Designing a small helical binder for a DUF1203 protein

An arginine on a short helix of the target, a bacterial DUF1203 domain-containing protein, offers a binder two kinds of chemistry: a long hydrocarbon stem to pack against and a charged tip to pair with. The starting design, a 70-residue minibinder, uses both. All structures and binding outcomes here are computed by a model that judges predicted interfaces, and none is measured.

Target sequence: MRIHAISSRTLTGVRTSGRDVSGHPVEPVVAGGGEPLRCCLRDAQEGEDLILFGYEPALPASPYREIGAVFAHATSCPTAPAAGYPADWRGRRQVLRAYDERGWIHPATREHDGTDPEAVIASLLADPSVVQVHSRNVAYGCYMFAITR

Starting binder: SERERRAERALEAFDRAVERIRRRNPGLPVEELLEEDPRTGLPLSADYLRAKEGVELAALVEEEARRELS

Computed backbone of the complex, before any changes:
């Protein structure tokens, strides 16, 4: 499986224009520590310069597209995302929202409890009609990252 | 609107920065920052951004784009 941070193109666009996909001003934030960064798939350290902005994950045009708030570094990340499942986010309960090639929510959509998330993801991706999966927080529903084969 | 034009100019500057860096550095996988899977719209280059080279490349492209827009 392949785990995707927000693309460098999207991040450069919001960082340089100062606007998100809805035209809302990007909000500068100094990290309190623990903010989930979608540019590098790790939690922020206290004192880092962040941005908070509306992000629309890449999907085919459909009624199922969503915009939601994400944190990222205010400039290019100092470190690459680690290979595999984000270490800082292991053990967290997540919704795995599966999508088909039309960008519609697939009925394979389910939760994992933080135990062996790779096995649950692999079971979703074993169905060839599942082409993208989003990991989302349960309570607030925040987008975390995208997953493909 | 002026806001929409600014956002579009930023993405165009990114695309031009990628092309300039590619020309200066034949053999670097710079185009992969622009390449997307047409079924998903996600970048094809997700794995290379986990390498130090990919992080440095992304930072270089962003700096080039910022310089153009300033």
């Amino acid at each position: 499986m392949r785990i995707h941070a927000i693309s460098s193109r999207t991040l450069t666009g919001v960082r340089t224009s100062g606007r998100d996909v809805s035209g809302h001003p990007v909000e500068p934030v100094v990290a309190g520590g623990g903010e989930p960064l979608r540019c590098c798939l790790r939690d922020a350290q206290e004192g880092e310069d962040l941005i908070l902005f509306g992000y629309e994950p890449a999907l085919p045009a459909s009624p199922y597209r969503e915009i939601g708030a994400v944190f990222a570094h205010a400039t290019s990340c100092p470190t690459a995302p680690a290979a595999g499942y984000p270490a800082d986010w292991r053990g967290r309960r997540q919704v795995l929202r599966a999508y088909d090639e039309r960008g519609w929510i697939h009925p394979a959509t389910r939760e994992h409890d933080g135990t062996d998330p790779e096995a649950v993801i692999a079971s979703l991706l074993a169905d060839p009609s599942v082409v993208q999966v989003h990991s989302r927080n349960v309570a607030y529903g925040c987008y975390m990252f995208a997953i493909t084969r | 609107s002026e806001r929409e034009r600014r956002a579009e100019r930023a993405l165009e500057a990114f695309d031009r920065a990628v092309e300039r860096i590619r020309r200066r550095n034949p053999g670097l996988p710079v185009e992969e920052l622009l390449e997307e899977d047409p079924r998903t719209g996600l970048p094809l280059s997700a794995d290379y951004l986990r390498a130090k080279e990919g992080v440095e490349l992304a930072a270089l492209v962003e700096e080039e784009a910022r310089r153009e827009l300033s």

That arginine is target Arg9, met by Leu11, Phe14 and Asp15 of the binder's first helix. A binder loop carrying Leu42 lies across the target's strands, the third helix extends Arg50 toward target backbone, and the fourth brings Glu62 to target Arg15. Each variant is made from the current lead, the best design so far, and compared with it.

What do Ala7 to Arg and Lys52 to Pro together do to complex formation?

Result: Complex formation is predicted to be favoured, and both changes are carried forward. In the first helix, Ala7 only grazes target Ser17, whereas the longer arginine reaches target Val21. At the start of the fourth helix, where proline is often comfortable, Pro52 brushes target Ala80, while the lysine had no lasting contact. Either change could account for the gain.

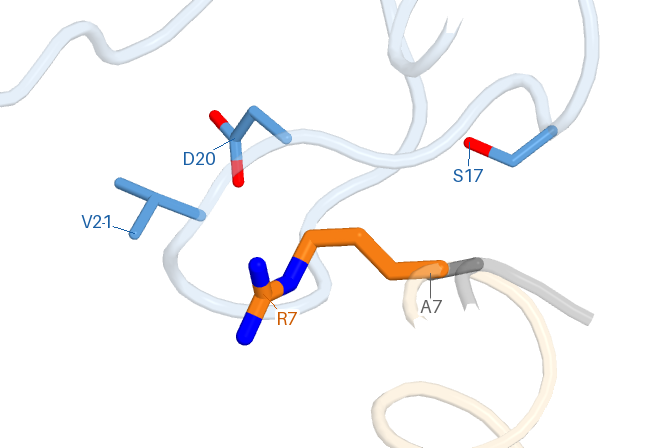
Ala7 to Arg near target Ser17, Asp20 and Val21, with the old side chain gray, the new one orange and target residues blue. Only one of the repeated predictions is pictured each time, with dashes for its possible hydrogen bonds; the description keeps to bonds found in a majority of the models.

How do Phe14 to Pro and Ala59 to Thr alter the interaction?

Result: The predicted interaction is greatly diminished. Binder Phe14 rests against target Ser8, Arg9 and Thr12, while Ala59 in the fourth helix just reaches target Ser76. The variant cannot be placed reliably on the target. Proline removes the ring and probably disrupts the first helix, though the threonine may contribute.

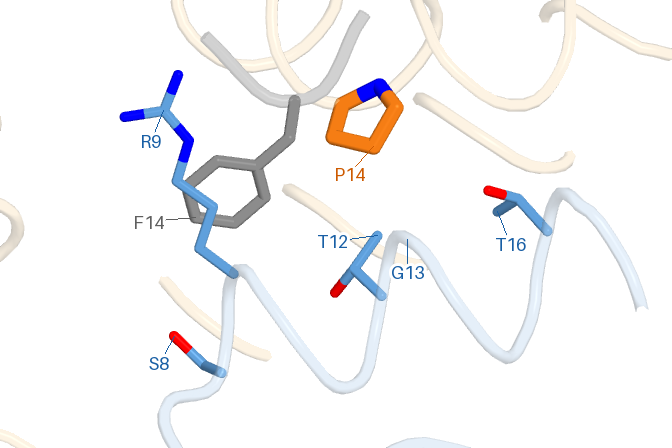
Phe14 to Pro beside target Ser8, Arg9 and Thr12.

Would the Leu11 to Asp variant outcompete the current lead?

Result: No, it is expected to lose. Leu11 in the first helix lies against target Arg9. Aspartate forms a salt bridge with that arginine instead, as does binder Glu36, while binder Arg3 and Arg6 lose some packing. Extra charge pairs seem a poor trade for nonpolar cover of the arginine's stem.

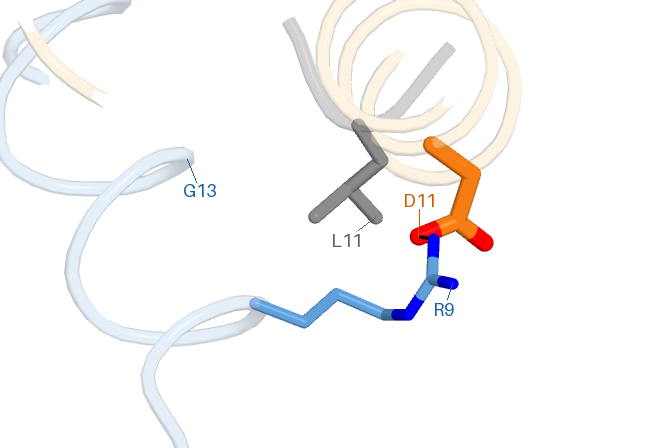
Leu11 to Asp beside target Arg9 and Gly13.

What effect does Arg50 to Ile have on complex formation?

Result: It is predicted to be strongly disfavoured. Binder Arg50 lies against target Pro81 and Ala83 and hydrogen bonds to the backbone of Ala82. With isoleucine, no dependable bound arrangement emerges, plausibly because a short, branched side chain supplies neither the reach nor the hydrogen bond.

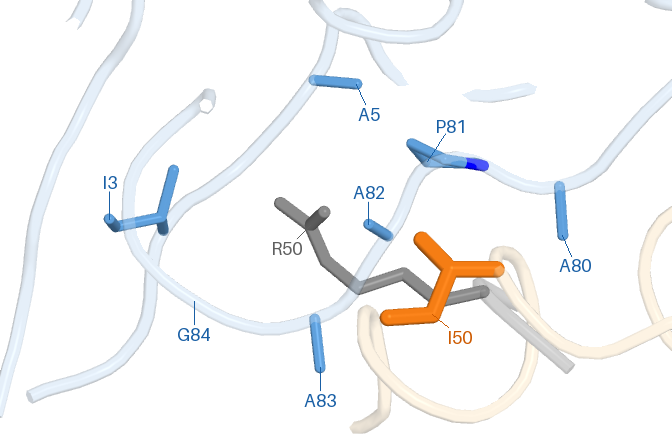
Arg50 to Ile among target Ile3, Pro81, Ala82 and Ala83.

How does Glu62 to Ser alter the interaction?

Result: The modelled interaction is much weaker. Binder Glu62 forms a salt bridge with target Arg15, contacts Thr12 and Ser76, and hydrogen bonds to the Ser76 backbone. The variant's position on the target is uncertain; serine is probably too short to link these partners, and it lacks the charge.

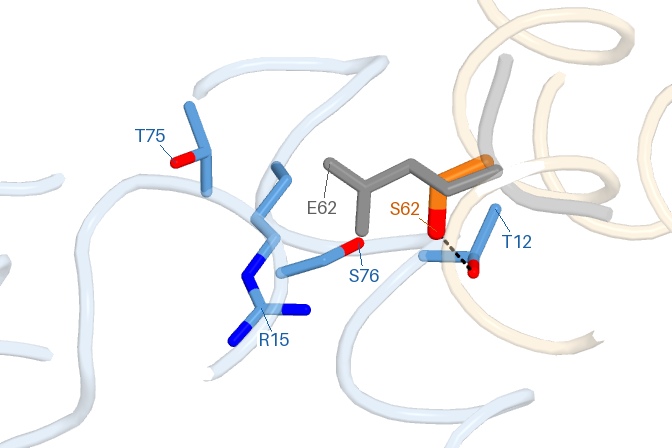
Glu62 to Ser near target Thr12, Arg15 and Ser76.

Would a variant with Leu42 to Glu and Ala65 to Leu beat the current lead?

Result: No, it is predicted to lose heavily, with no clear way of docking. The loop residue Leu42 nestles against target His4, Gln132 and Ala146, where burying a charge would probably be costly. Ala65 in the fourth helix skims target Thr12, and leucine might crowd it. The two effects cannot be separated.

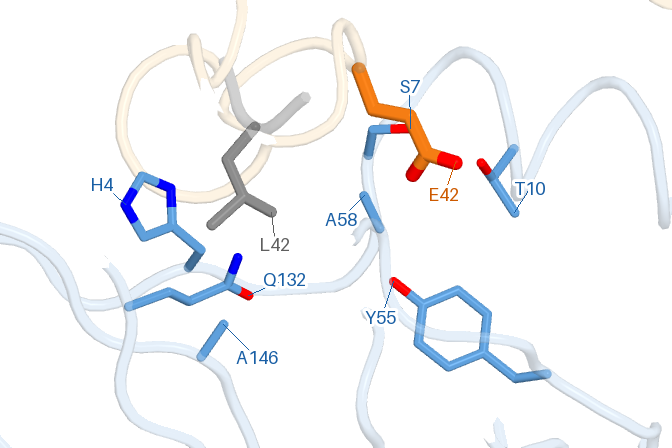
Leu42 to Glu, laid onto the earlier design's pose, near target His4, Gln132 and Ala146.

What does Ala10 to Asp do to complex formation?

Result: The computation strongly disfavours it. Ala10 in the first helix fits against target Gly13 and Ser17, and the variant has no trustworthy placement. Glycine lets helices approach closely, which likely leaves little room for a larger, charged side chain.

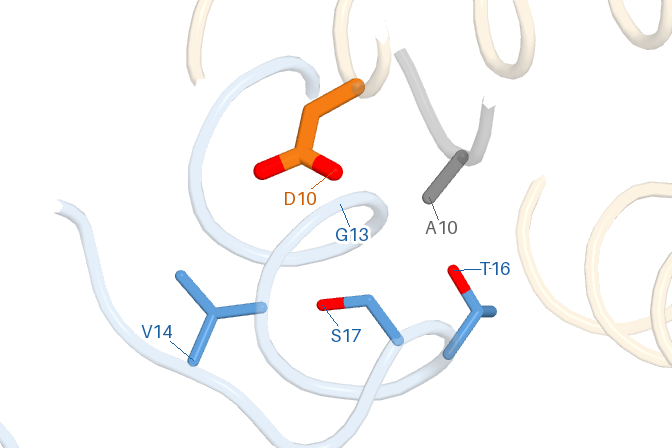
Ala10 to Asp facing target Gly13 and Ser17.

How do Phe14 to His and Thr40 to Phe affect the interaction?

Result: It is sharply diminished in the prediction, and the bound geometry is unresolved. Histidine puts a smaller, more polar ring where binder Phe14 covers the target helix. Thr40, in the binder loop, touches target Val131, and phenylalanine may be too bulky there. Either or both could be responsible.

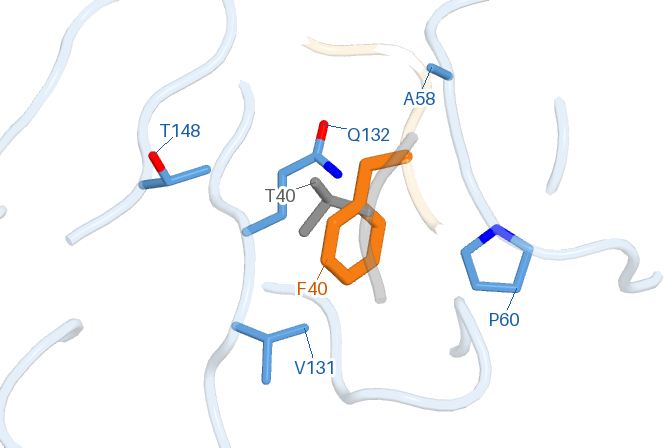
Thr40 to Phe near target Pro60, Val131 and Gln132.

Would Val30 to Ile with Arg66 to Glu outcompete the current lead?

Result: No, it is expected to fall far behind. Val30 in the second helix has no regular target contact, while Arg66 in the fourth leans on target Thr16. No reliable complex is found. Losing that packing is a possible cause, but an effect of isoleucine on the binder's fold cannot be excluded.

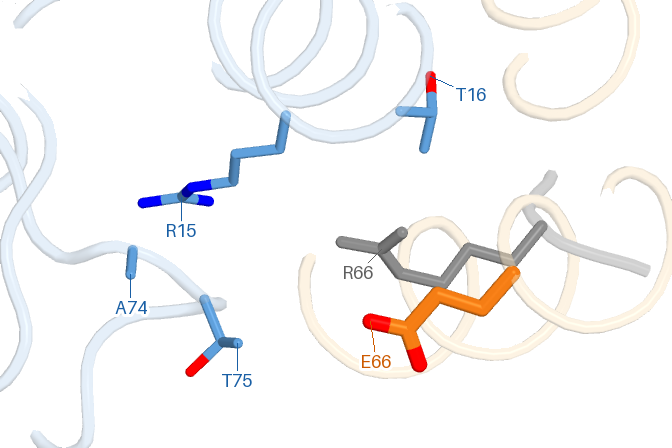
Arg66 to Glu near target Arg15 and Thr16.

What do Arg50 to Phe and Arg66 to Gln do to complex formation?

Result: It is predicted to be much less favourable, and the binder finds no settled position. Phenylalanine cannot make the side-chain hydrogen bond to target Ala82, and glutamine may cover target Thr16 less well. This pair alone does not apportion the loss.

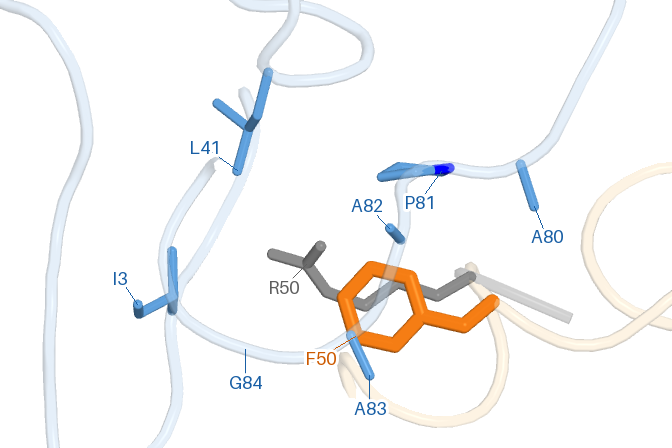
Arg50 to Phe among target Ile3, Pro81, Ala82 and Ala83.

How do Leu11 to Asp and Glu62 to Leu alter the interaction?

Result: The computed interaction is greatly diminished, leaving the new contacts uncertain. Asp11 was already unfavourable alone. The larger loss here suggests that leucine, like serine, cannot replace the polar links from binder Glu62 to target Arg15 and Ser76.

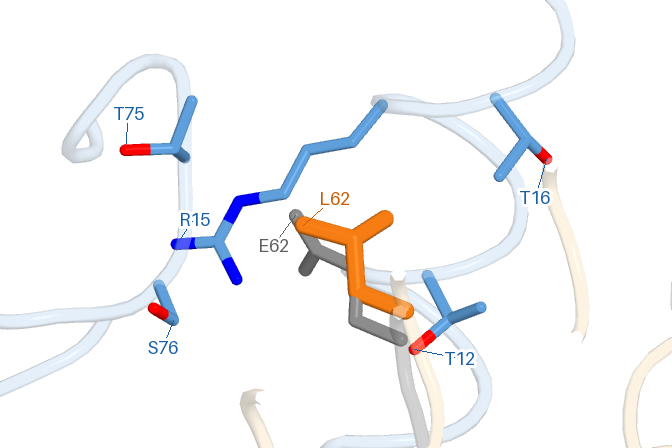
Glu62 to Leu near target Thr12, Arg15 and Ser76.

Would Arg50 to Phe alone outcompete the current lead?

Result: No, it is predicted to lose by a wide margin. Even with binder Arg66 intact, no convincing complex forms. Bulk apparently does not substitute for arginine's flexible reach and its hydrogen bond to target Ala82.

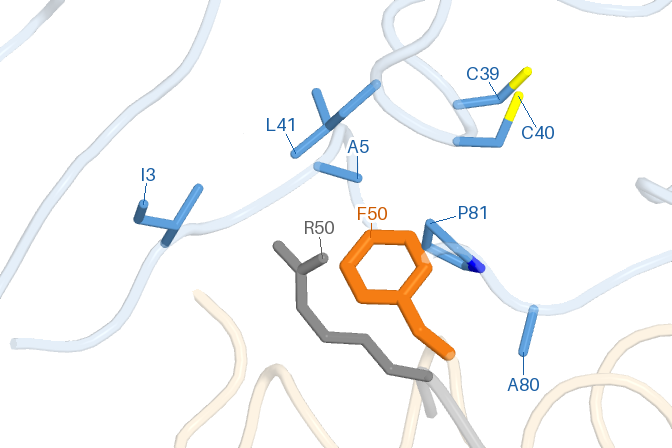
Arg50 to Phe near target Ile3, Leu41 and Pro81.

What effect do Arg6 to Glu and Val30 to Ala have on complex formation?

Result: It is predicted to be favoured, and both changes join the current lead. Arg6 in the first helix contacts target Ser17 but sits near the like charge of target Arg19. Glutamate forms a salt bridge with Arg19 instead. Hydrogen bonds also appear from binder Thr40 to target Gln132 and from binder Glu62 to target Thr12. Position 30 stays off the interface, so the charge reversal is the likelier cause, though it is not tested alone.

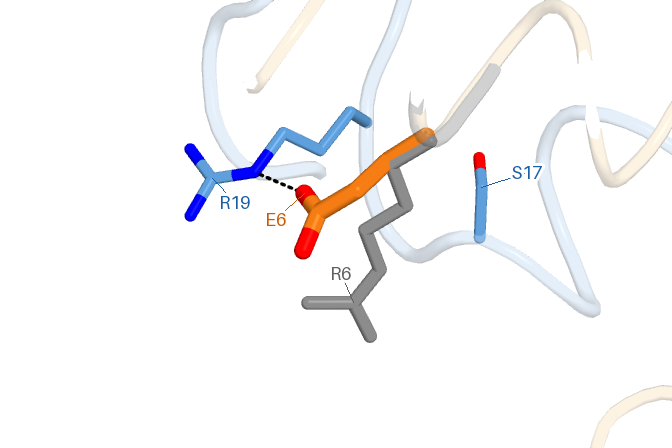
Arg6 to Glu beside target Ser17 and Arg19.

How does Ala51 to Ser alter the interaction?

Result: The predicted interaction is greatly enhanced, and Ser51 is kept. Both alanine and serine at this binder loop position only graze target Ala80, so the direct contact does not explain the gain. Nearby, binder Ala46, Arg50 and Pro52 gain packing against target Arg2, Leu41 and Ala80 respectively, while binder Thr40 and Arg50 each lose a hydrogen bond and Pro43 leaves target Ser7. Serine may reseat the turn between the third and fourth helices.

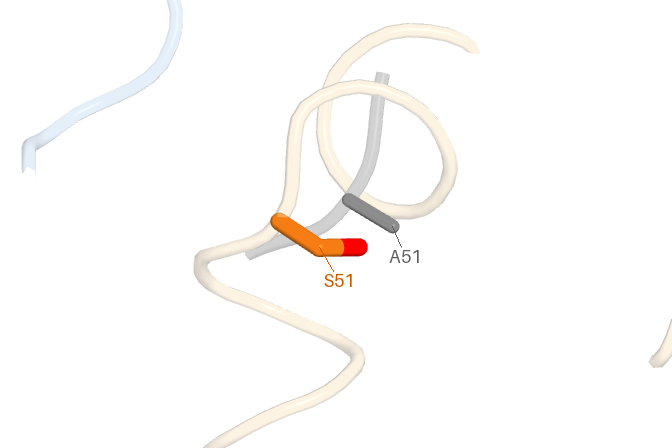
Ala51 to Ser, with no target residue close enough to be drawn.

Would Asp15 to Trp with Arg39 to Leu outcompete the current lead?

Result: No, it is expected to lose badly. Binder Asp15 pairs with target Arg9, whereas tryptophan finds no stable contact. In the binder loop, leucine keeps the packing of Arg39 against target Val131 and removes a like charge near target Arg149. The lost salt bridge is thus the likelier cause, even though binder Glu36 now pairs with Arg9.

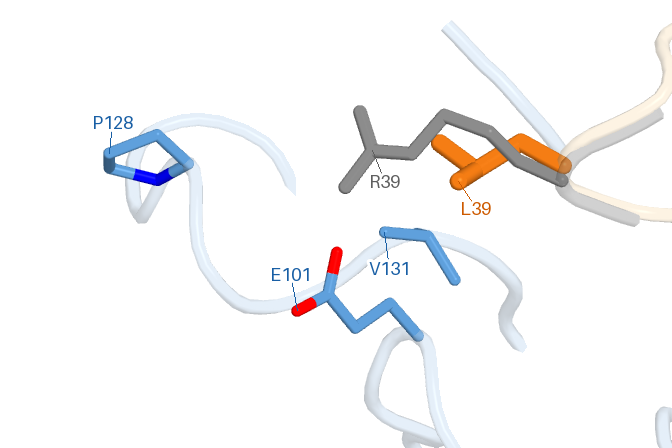
Arg39 to Leu near target Glu101, Pro128 and Val131.

What does Arg50 to Phe do to complex formation now that the current lead carries Glu6, Ala30 and Ser51?

Result: It is predicted to be disfavoured. Here binder Arg50 contacts target Ile3, Leu41 and Ala83 and hydrogen bonds to the backbones of Ala82 and Gly84. Phenylalanine settles against target His4, Ala5 and Pro81, and binder Asp47 gains a salt bridge with target Arg2. The loss is milder than before, but the new contacts apparently do not repay the missing hydrogen bonds.

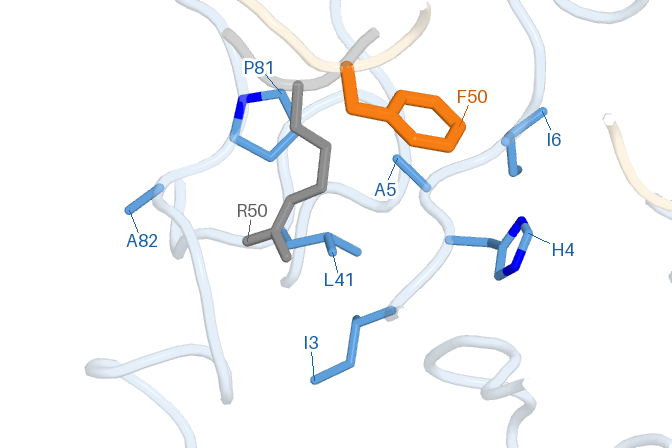
Arg50 to Phe among target His4, Ala5, Pro81 and Ala82.

The best design overall carries Arg6 to Glu, Ala7 to Arg, Val30 to Ala, Ala51 to Ser and Lys52 to Pro. It is predicted to bind far better than the start, with a confidently modelled interface.

Final binder: SERERERERALEAFDRAVERIRRRNPGLPAEELLEEDPRTGLPLSADYLRSPEGVELAALVEEEARRELS

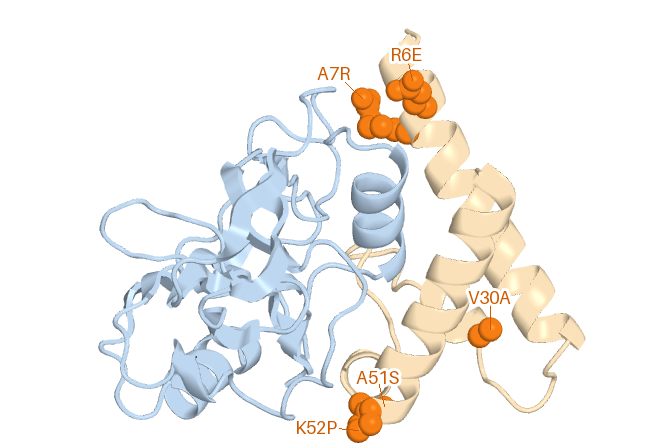
The final complex, with the target pale blue, the binder pale orange and side chains that differ from the start as orange spheres.

The predictions favour a first helix with small Ala10 against target Gly13, nonpolar Leu11 on target Arg9 and, judging from paired changes, aromatic Phe14 and acidic Asp15 around that same arginine. They favour binder Arg50 for bonding to target backbone, Glu62 for target Arg15 and Ser76, and probably nonpolar Leu42 on the strands and Arg66 on target Thr16.

At the edges, they favour Ser51 in the binder's turn and, less certainly, Pro52, Arg7 and Glu6, although the salt bridge from Glu6 to target Arg19 is not among the final contacts. They argue against aspartate at binder positions 10 and 11, proline within the first helix, and giving up the charged side chains at 50 and 62.